A tryptophan on a loop near the amino terminus is the most distinctive residue of this site on an Fe2OG dioxygenase domain-containing protein from Magnoliopsida. Other loops and a helical surface complete the site, which an 87-residue minibinder covers with its first two helices. All structures and binding outcomes here are computational predictions, and none comes from an experiment.

Target sequence: MGLNLAWPEPVERVQKLAESGITHLPQRYIRPPQERPPSSPSPSPSPSPAGVPVVDLSAGNSMEVMHCACREWGAFQLINHGIPHIFLSSAMHASRGFFDLPMSEKQLYANDPLTYEGYGSRMGVKKGIILDWGDYFFHHLRPLSHRKQHKWPANPPHYRRTIEEYCSGVFELCKELLSMFSEDLGLPKSRLVETFGGEEQIGLCYRMNYYPECPQPELTLGLSPHTDPGCFTVIFQDDDVCGLQVKKDDVWVSVPPIPKALVIILADQLEVISNGIYTSAEHRTTVNKERERMSLVVFCNPDGEMKIGPVQEVVAAGGGKALYEEMSFNQYRQLIRTVGIKGKTFLNSRKGS

Starting binder: MEEAMQRLKELLLSVLDQLDDIVDGFFAAIKSGEDPNRLNLYVQLFEAINVAAWLIEQREYYGNPDITEEMVEEAIAKIRDLKERLQ

In silico complex, binder last:
């Protein structure tokens, strides 16, 4: 017998493990000491502001705050964004309702190996991957040509209608944000929408993250460090529990929930098209011993077939050197789906030197 | 079926041992810009790897009766063809 062929390793649902009453993490979830969250919050490293900036869309200085946030943090919390609170609370209620279903019902949605659509607990197929303490459900929201309605949870019974309403509100916000980013970069308001394939082709994907109580939260993460591959990400997080952290100057900074706020995370395609003026924010999620945490994530993605590289006008304004290689979003995303998430590695591999 | 599944596992492990080199080749091809068809072959190889891993998990861990020997042989042939065409 020449080879150990116990690969690919099966992955249990983390919710099932948590509900079984374990008091110690299985070895596959235990991270090397240097990757672990600290046992207590780090003190502020400097007299700098408290954390991720807050952009108030109703305030006269919203563009000013966003300008700095996109360059320095790659992330901000967003208030007065125009999405009704009932859309946010209903989406959270419906999404939590899925994870409250019997396990046998949830497993009917086990995810697709090519698209990852469905109920899953891992990304990537690499042998010996350290697993994250969390489960997810992923599906497309738009355009309709990418939506497979039957892959959306049928239960709770209002899930599909509720998430359609949430998607509509988030898409209007995404278009507003793209217009603001275009202006901030010195471009016509429609430029980034066009760059990403046009209003009809820009995609939204939905990922519900479920992070159960963890018996040893100091040894693991709910979601390992990564950047998102798309344009930017809109997160609605649980009100009463922290978990999301953004990397700033090699320090992990918590993004505590603000009621009704969204968290905007700039992603890889925005860093690329801005020729590095905008930062794709590296982020992760911690877990805790006391309760589960959910986050509702909408990815704003370019048309998968569009070749994405630095915008010519931005390159010219910055001295004429394009810093990133052009590739399609489909090519980039499929790489990540196979290899798994790995900090900022793949974005850095796109750099020309 | 068991023989085909064994061959798929051995092939997939071999490919995964080479995965870093395959990824380096993919980015080298992007930087050269010489052949868009070659980039498509890399993407197809990534997809084939995911399908192979899924077939093994579904058959051996979940006991999925819909996984056929033909599906396994097609996955083997696909990976081998793509590796040969990429070098």
């Amino acid at each position: 017998m020449g080879l150990n062929l116990a690969w690919p390793e099966p992955v249990e649902r983390v919710q099932k493990l948590a509900e079984s009453g374990i008091t110690h993490l299985p070895q596959r979830y235990i991270r090397p000491p240097q990757e672990r969250p600290p046992s207590s919050p780090s003190p502020s490293p400097s007299p700098s502001p408290a954390g991720v900036p807050v952009v108030d869309l109703s305030a006269g200085n919203s563009m000013e705050v966003m300008h700095c946030a996109c360059r320095e943090w790659g992330a901000f919390q967003l208030i007065n964004h125009g999405i009704p609170h009932i859309f946010l609370s209903s989406a959270m209620h419906a999404s939590r309702g899925f994870f409250d279903l019997p396990m046998s019902e949830k497993q009917l949605y086990a995810n697709d190996p090519l698209t990852y659509e469905g109920y899953g607990s891992r990304m990537g197929v690499k042998k010996g991957i350290i697993l994250d303490w969390g489960d997810y459900f992923f599906h497309h929201l738009r355009p309709l040509s990418h939506r497979k309605q039957h892959k959306w949870p049928a239960n709770p019974p209002h899930y599909r209608r509720t998430i359609e309403e949430y998607c509509s509100g988030v898409f209007e916000l995404c278009k507003e944000l793209l217009s603001m980013f275009s202006e901030d970069l010195g471009l016509p308001k429609s430029r980034l929408v066009e760059t990403f394939g046009g209003e009809e082709q820009i995609g939204l994907c939905y990922r519900m993250n479920y992070y159960p109580e963890c018996p040893q939260p100091e040894l693991t993460l709910g979601l390992s460090p990564h950047t998102d591959p798309g344009c930017f990400t809109v997160i609605f997080q649980d009100d009463d529990v922290c978990g999301l952290q953004v990397k700033k100057d090699d320090v992990w900074v918590s993004v505590p929930p603000i009621p009704k706020a969204l968290v905007i995370i700039l992603a890889d395609q925005l860093e690329v098209i801005s020729n590095g003026i905008y930062t794709s924010a590296e982020h992760r999620t911690t877990v805790n011993k006391e309760r589960e945490r959910m986050s509702l994530v909408v990815f704003c993605n370019p048309d998968g077939e569009m070749k994405i590289g630095p915008v010519q006008e931005v390159v010219a304004a910055g001295g004429g050197k394009a810093l990133y290689e052009e590739m399609s979003f489909n090519q980039y995303r499929q790489l990540i789906r196979t290899v798994g998430i790995k900090g900022k590695t793949f974005l850095n591999s796109r750099k020309g030197s | 079926m068991e023989e085909a599944m064994q061959r798929l596992k051995e092939l997939l492990l071999s490919v995964l041992d080479q995965l870093d080199d395959i990824v380096d080749g993919f980015f080298a091809a992007i930087k050269s810009g010489e052949d868009p068809n070659r980039l498509n072959l890399y993407v197809q190889l990534f997809e084939a790897i995911n399908v192979a891993a899924w077939l093994i998990e579904q058959r051996e861990y979940y006991g999925n009766p819909d996984i056929t020997e033909e599906m396994v042989e097609e996955a083997i042939a696909k990976i081998r063809d793509l590796k040969e065409r990429l070098q």

Each variant is built from the incumbent, the best design so far, and compared with it. Edits always refer to the binder.

## Variant 1: Tyr61Phe, Lys83Met

With Tyr61Phe and Lys83Met, the binder is predicted to bind about as tightly as before. On helix 2, either ring at position 61 rests against target Pro10, suggesting that the hydroxyl contributes little. Position 83, on helix 3, makes no consistent target contact with either side chain. Neither edit is kept.

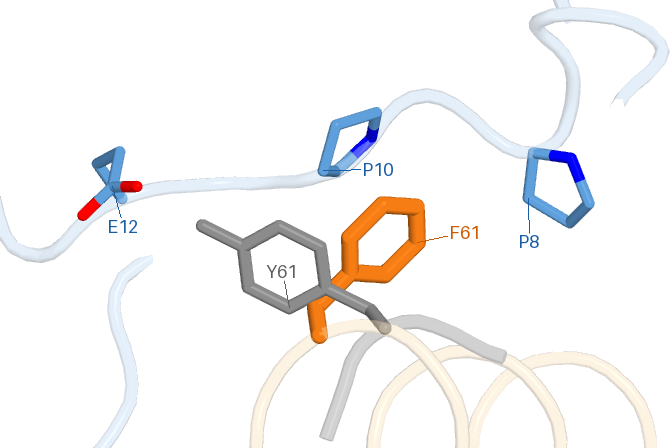
Tyr61Phe, with the old side chain in gray, the new one in orange, and target Pro8, Pro10 and Glu12 in blue. Throughout, dashed lines are the polar contacts of just the one model drawn; the discussion ignores those that don't recur across predictions.

## Variant 2: Glu10Lys

What Glu10Lys does to predicted binding is leave it essentially as is. This helix 1 position reverses its charge and loses its contact with target Leu3, so that contact seems dispensable. The starting design remains the incumbent.

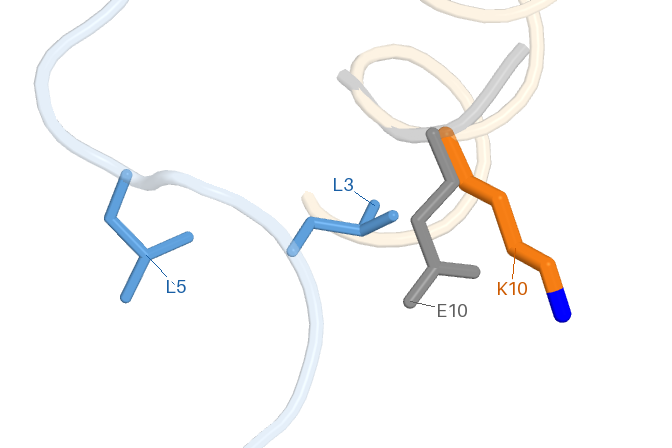
Glu10Lys beside target Leu3 and Leu5.

## Variant 3: Asp20Met

Consider Asp20Met, which greatly worsens predicted binding. Asp20, on helix 1, only grazes target Lys126 and Lys342, yet with methionine the binder cannot be placed reliably. A carboxylate probably complements these lysines even without close packing, which a neutral side chain cannot do. Asp20 stays.

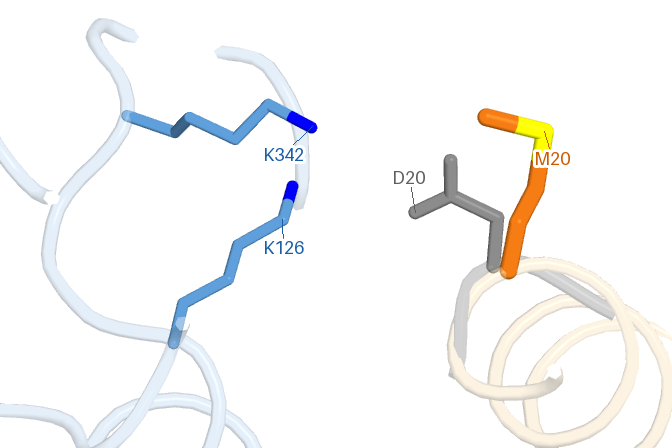
Asp20Met near target Lys126 and Lys342, with the variant superimposed on the earlier design's pose.

## Variant 4: Leu19Val, Ile49His

With Leu19Val and Ile49His, the binder is predicted to bind far less tightly. In the incumbent, Leu19 on helix 1 meets target Val339, and Ile49 on helix 2 meets target Thr338. The variant has no dependable bound arrangement. Shortening one side chain and making the other polar may undermine this nonpolar patch, but the effects cannot be separated. Both edits are dropped.

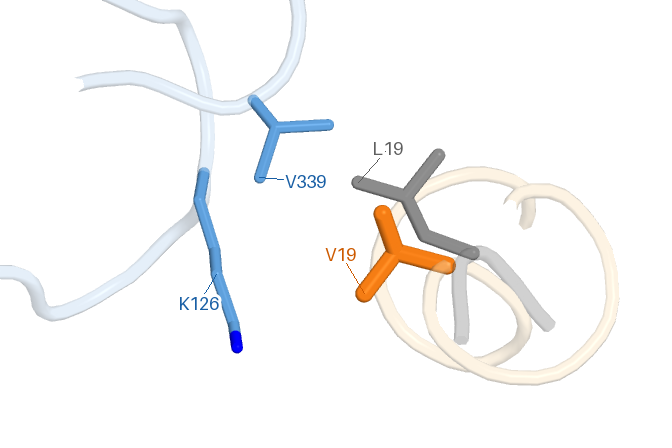
Leu19Val with target Lys126 and Val339.

## Variant 5: Glu57Lys

What Glu57Lys does to modelled binding is weaken it severely. Glu57, on helix 2, makes only marginal contact with target Val11, and the variant's placement is too uncertain for contacts to explain the loss. Repulsion from nearby target Arg122 is one possibility. The edit is discarded.

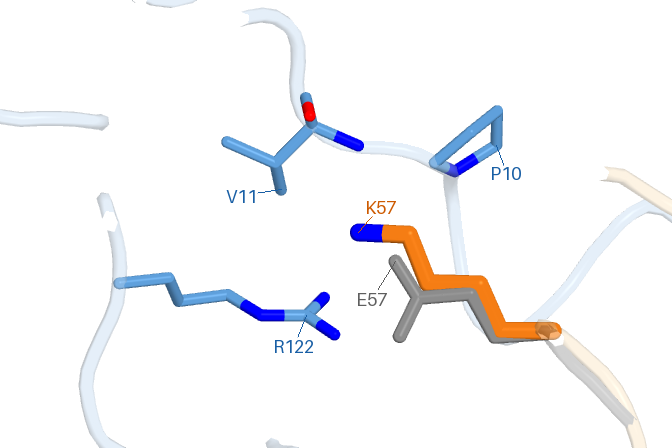
Glu57Lys near target Pro10, Val11 and Arg122, with the variant superimposed on the earlier design's pose.

## Variant 6: Leu13Asn

Consider Leu13Asn, which greatly improves predicted binding. Leu13, on helix 1, lies against target Leu5 and Trp7, whereas asparagine meets target Ala6 and hydrogen bonds to the backbone of Trp7. Loops often leave backbone groups free to pair with an amide, and this directional bond plausibly outweighs the packing lost at target Leu3, Leu5 and Gln334. The variant becomes the incumbent.

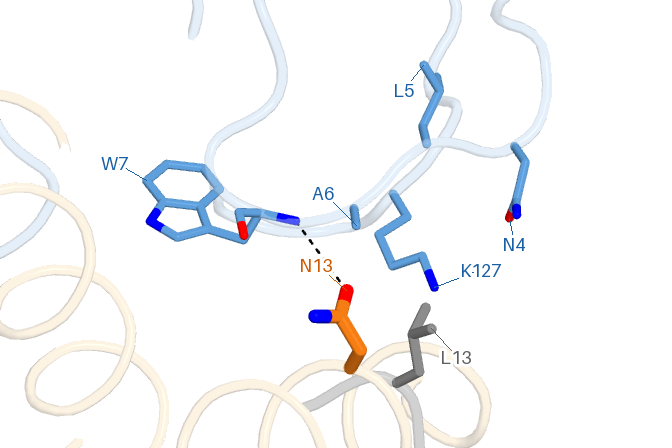
Leu13Asn with target Asn4, Leu5, Ala6, Trp7 and Lys127.

## Variant 7: Glu47Pro

With Glu47Pro, the binder is predicted to bind more tightly. Both residues at this helix 2 position touch target Gln334, so the contacts do not explain the gain, and proline is usually unfavorable within a helix. The edit is carried forward.

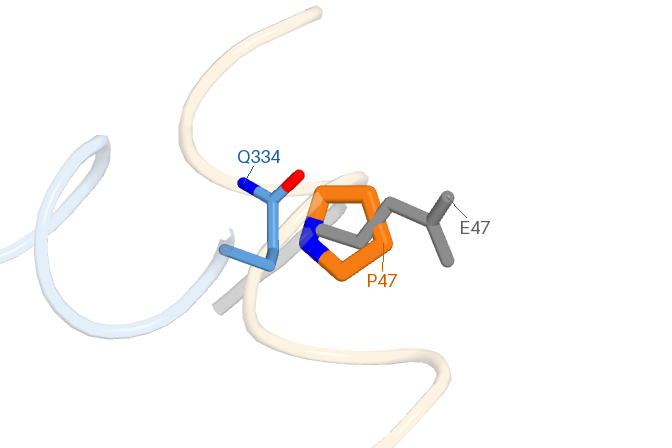
Glu47Pro beside target Gln334.

## Variant 8: Trp54Tyr, Tyr61Val

What Trp54Tyr and Tyr61Val do to predicted binding is strengthen it. On helix 2, Tyr54 preserves the tryptophan's contacts with target Asp112, Pro113 and Leu114, while Val61 exchanges a glancing contact with target Pro10 for packing against Pro8. Binder Asn13 and Glu57 also settle against target Trp7. Smaller side chains may let this loop fit more closely, although neither edit can be credited alone. Both join the incumbent.

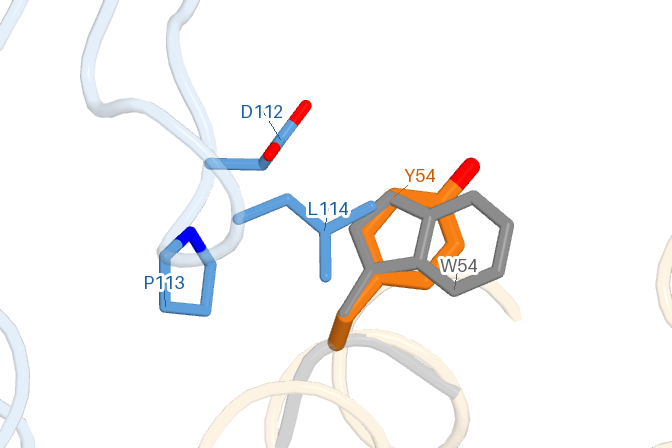
Trp54Tyr with target Asp112, Pro113 and Leu114.

## Variant 9: Ala53Arg

Consider Ala53Arg, which makes computed binding much worse. Ala53, on helix 2, sits against target Trp7 and Val125, and its backbone hydrogen bonds to Trp7. Arginine keeps the packing but loses that bond. Binder Asn13 and Asn50 also lose their bonds to the target backbone at Trp7 and Pro113, respectively, suggesting that the long side chain wedges the surfaces apart. Alanine is retained.

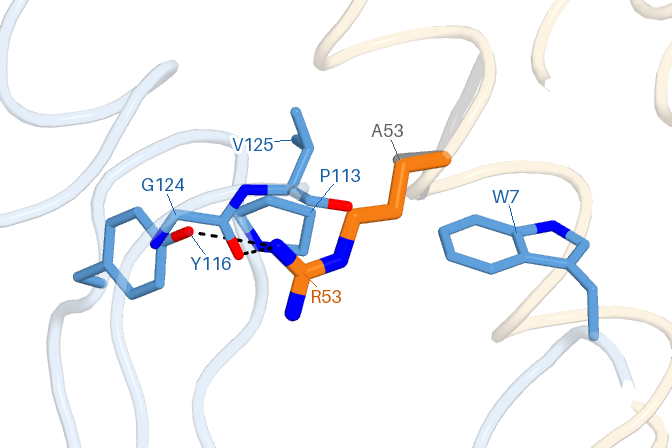
Ala53Arg among target Trp7, Pro113, Tyr116, Gly124 and Val125.

## Variant 10: Lys31Arg

With Lys31Arg, the binder is expected to bind about as tightly. Lys31, on helix 1, contacts target Glu325 and hydrogen bonds to the backbone of target Ser349 and Lys351. Arginine retains only the Ser349 bond, while binder Tyr62 gains contact with target Ala110. Either long, basic side chain seems acceptable, and the incumbent stands.

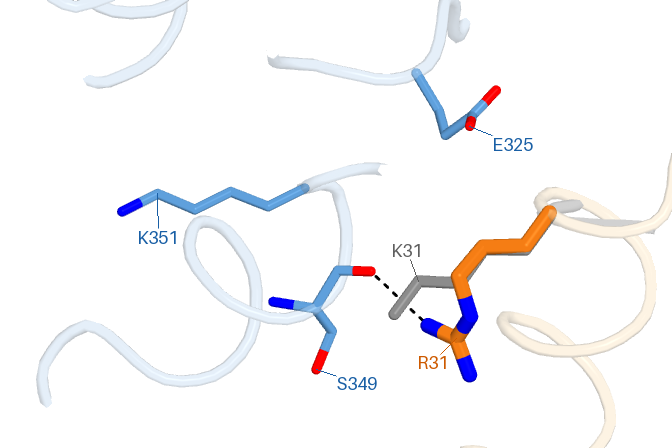
Lys31Arg with target Glu325, Ser349 and Lys351.

## Variant 11: Leu39Pro, Phe46Leu, Pro47Glu

What Leu39Pro, Phe46Leu and Pro47Glu do to modelled binding is strengthen it. All lie on helix 2. Position 39, previously without a consistent contact, now brushes target Gln331. Position 46 shifts from target Leu335 to Gln334 while keeping its packing and backbone hydrogen bond with Thr338, and the restored Glu47 still touches target Gln334.

Elsewhere, binder Val23 meets target Phe346, binder Val43 meets target Gln334, and binder Asn40 hydrogen bonds to target Gln331. The binder may seat better on the helical surface, though no single edit is isolated. All three are kept, so proline at position 47 is not essential.

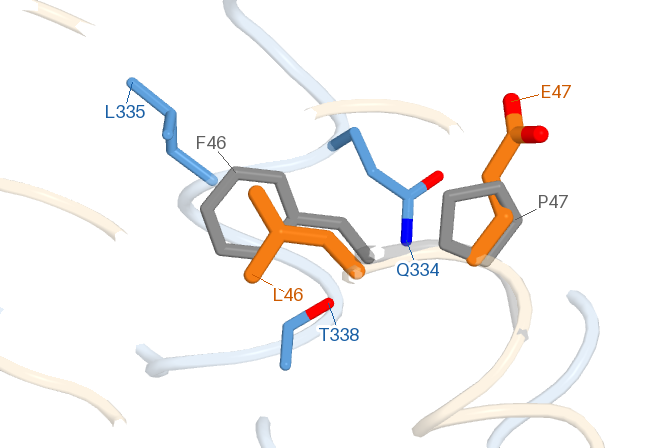
Phe46Leu and Pro47Glu with target Gln334, Leu335 and Thr338.

## Variant 12: Phe26Tyr

Consider Phe26Tyr, which sharply worsens predicted binding. Phe26, on helix 1, lies against target Met327 and Leu335. Tyrosine gains a hydrogen bond to target Ser349 but leaves Met327. Binder Val23 also loses target Phe346, and binder Asn13 and Leu16 lose target Lys127. Accommodating the hydroxyl apparently shifts the helix at a cost the new bond cannot repay. The edit is rejected.

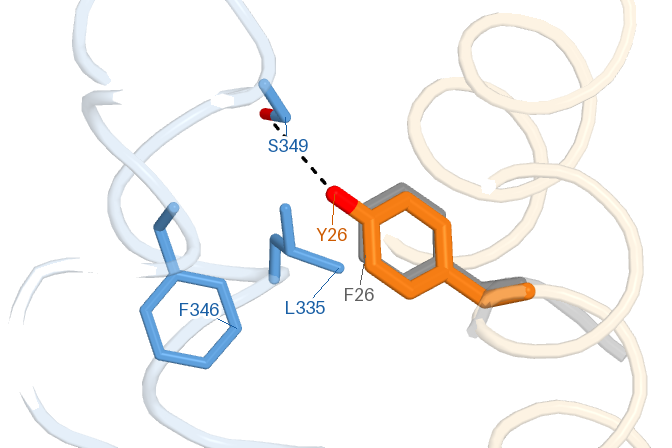
Phe26Tyr with target Leu335, Phe346 and Ser349, the old binder superimposed on the new pose.

## Variant 13: Tyr54Met

With Tyr54Met, the binder is predicted to hold the target about as tightly. Methionine still covers target Asp112 and Pro113 but loses Leu114, while binder Phe26 gains target Gln331. This loop seems to accept a sizeable side chain without requiring a ring. Tyr54 stays in the incumbent.

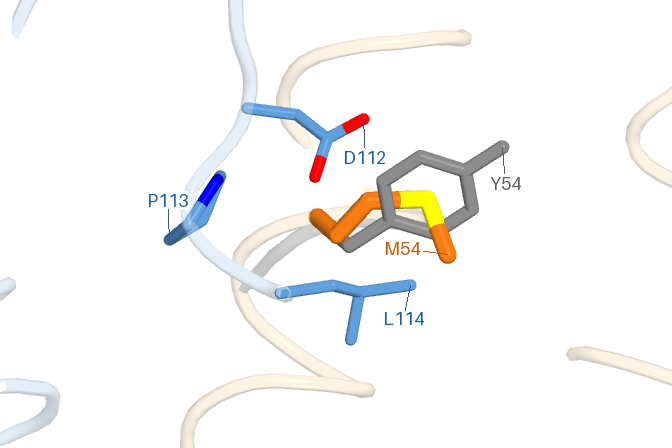
Tyr54Met with target Asp112, Pro113 and Leu114.

## Variant 14: Ile49Leu, Asn50Gln

What Ile49Leu and Asn50Gln do to computed binding is weaken it greatly. On helix 2, Ile49 and Asn50 both touch target Thr338, and Asn50 hydrogen bonds to that threonine and to the backbone of target Pro113 and Arg337. Leu49 makes no lasting contact, and Gln50 merely rests against target Leu114. Binder Asn13 also loses its bond to target Trp7. The asparagine's network probably depends on exact side-chain length, although the altered branching at position 49 may contribute. Neither edit is kept.

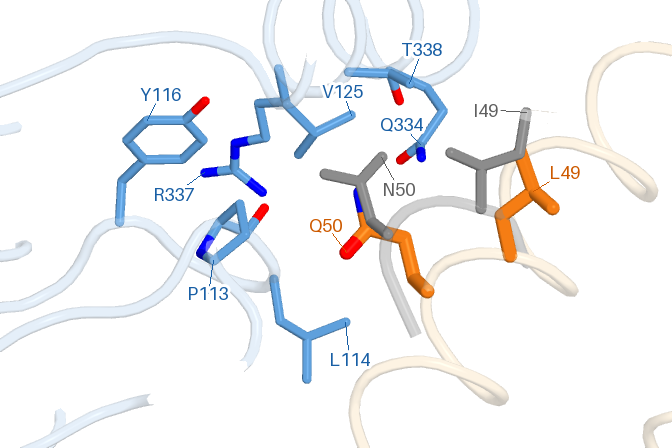
Asn50Gln and Ile49Leu with target residues including Pro113, Leu114, Arg337 and Thr338.

## Variant 15: Leu16Phe, Leu46Phe

Consider Leu16Phe and Leu46Phe, which together make predicted binding far worse. On helix 1, position 16 keeps target Val125 but trades Lys127 for Trp7, and neighboring binder Asn13 loses its hydrogen bonds to both of those residues. Position 46 moves from target Gln334 back to Leu335. Because earlier incumbents carry Phe46, crowding by Phe16 is the likelier main cause, though the reversion may also cost something. The incumbent is unchanged.

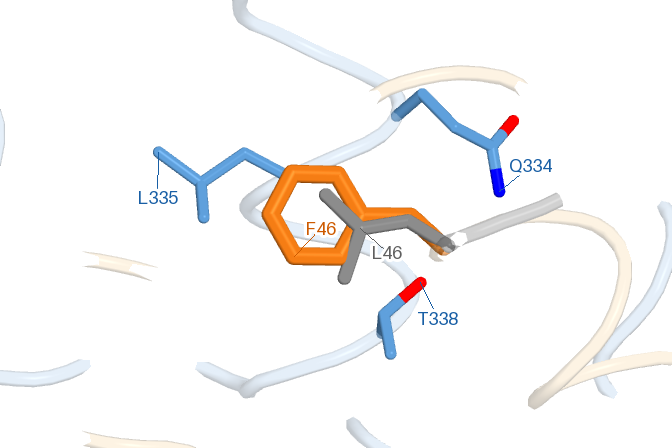
Leu46Phe with target Gln334, Leu335 and Thr338.

## Variant 16: Leu16Ala, Ile30Pro, Glu57Asp

With Leu16Ala, Ile30Pro and Glu57Asp, the binder is predicted to bind much less tightly. Ala16 gives up target Val125 and Lys127 and scarcely reaches Lys126. Pro30 loses target Met327, only skims Glu325, and may distort helix 1. Asp57 leaves target Trp7 for Leu5 and a hydrogen bond to the Ala6 backbone. New contacts form elsewhere, but binder Asn13 again loses its hydrogen bonds. The damage cannot be assigned to one edit, and all are dropped.

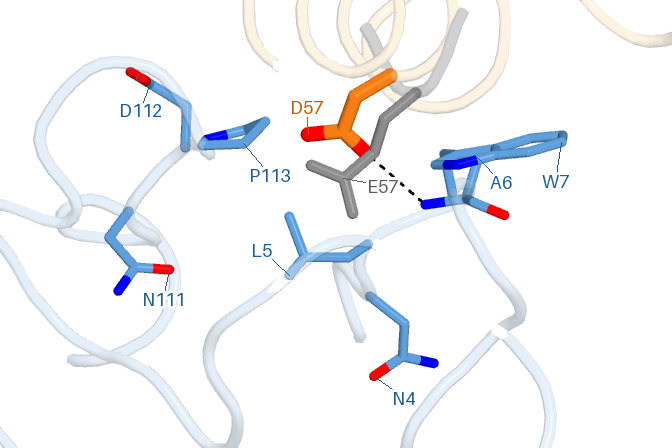
Glu57Asp with target residues including Leu5, Ala6, Trp7 and Pro113.

## Variant 17: Asn40Thr

What Asn40Thr does to predicted binding is leave it much as it is. The hydrogen bond from this helix 2 position to target Gln331 gives way to a faint contact, suggesting that the bond adds little. Asn40 is retained.

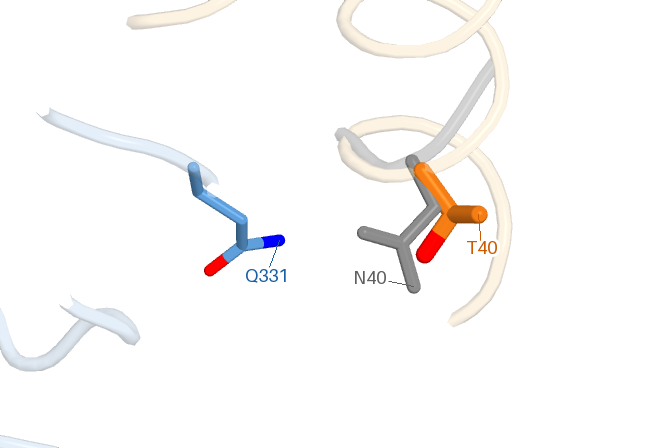
Asn40Thr beside target Gln331.

## The final design and the target's preferences

Variant 11 is the best design overall, with a confidently modelled interface and far better predicted binding than the start. It carries Leu13Asn, Leu39Pro, Phe46Leu, Trp54Tyr and Tyr61Val, with position 47 back at glutamate.

Final binder: MEEAMQRLKELLNSVLDQLDDIVDGFFAAIKSGEDPNRPNLYVQLLEAINVAAYLIEQREVYGNPDITEEMVEEAIAKIRDLKERLQ

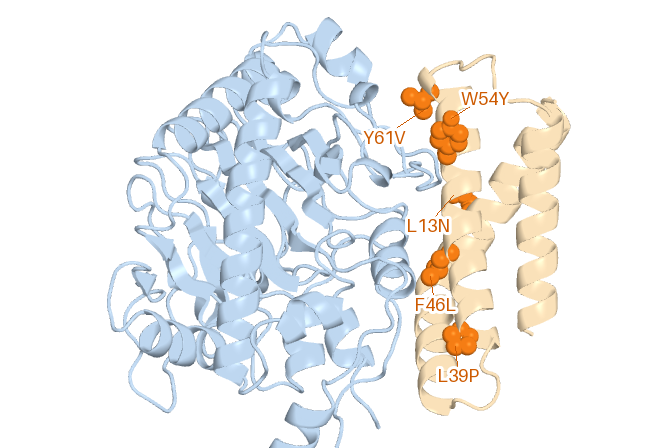
The final complex, with the target in pale blue, the binder in pale orange, and side chains that differ from the start as orange spheres.

Around target Trp7, the predictions favor a close fit: an asparagine at binder position 13 to bond with the loop backbone, a small residue at 53, and probably a medium aliphatic one at 16. Several of the poorest variants lose the Asn13 bond through edits elsewhere. At target Thr338 and Val339, they favor binder Asn50 supported by Leu19, Leu46 and Ile49, although this evidence comes from combined edits.

The patch formed by target Met327, Leu335 and Phe346 is matched by nonpolar binder Val23, Phe26, Phe27 and Ile30, of which only Phe26 is tested alone. Acidic residues are favored at binder position 57 and at 20, which forms salt bridges with target Lys126 and Lys342 in the final model. Binder Asp17, never edited, similarly pairs with target Lys127.

Binder positions 10, 31, 40, 54 and 61 allow some latitude. The predictions disfavor bulk at 53, a hydroxyl on the ring at 26, loss of the charge at 20 and charge reversal at 57. Even a conservative edit that adds a hydrogen bond can weaken predicted binding when established contacts are lost along with it.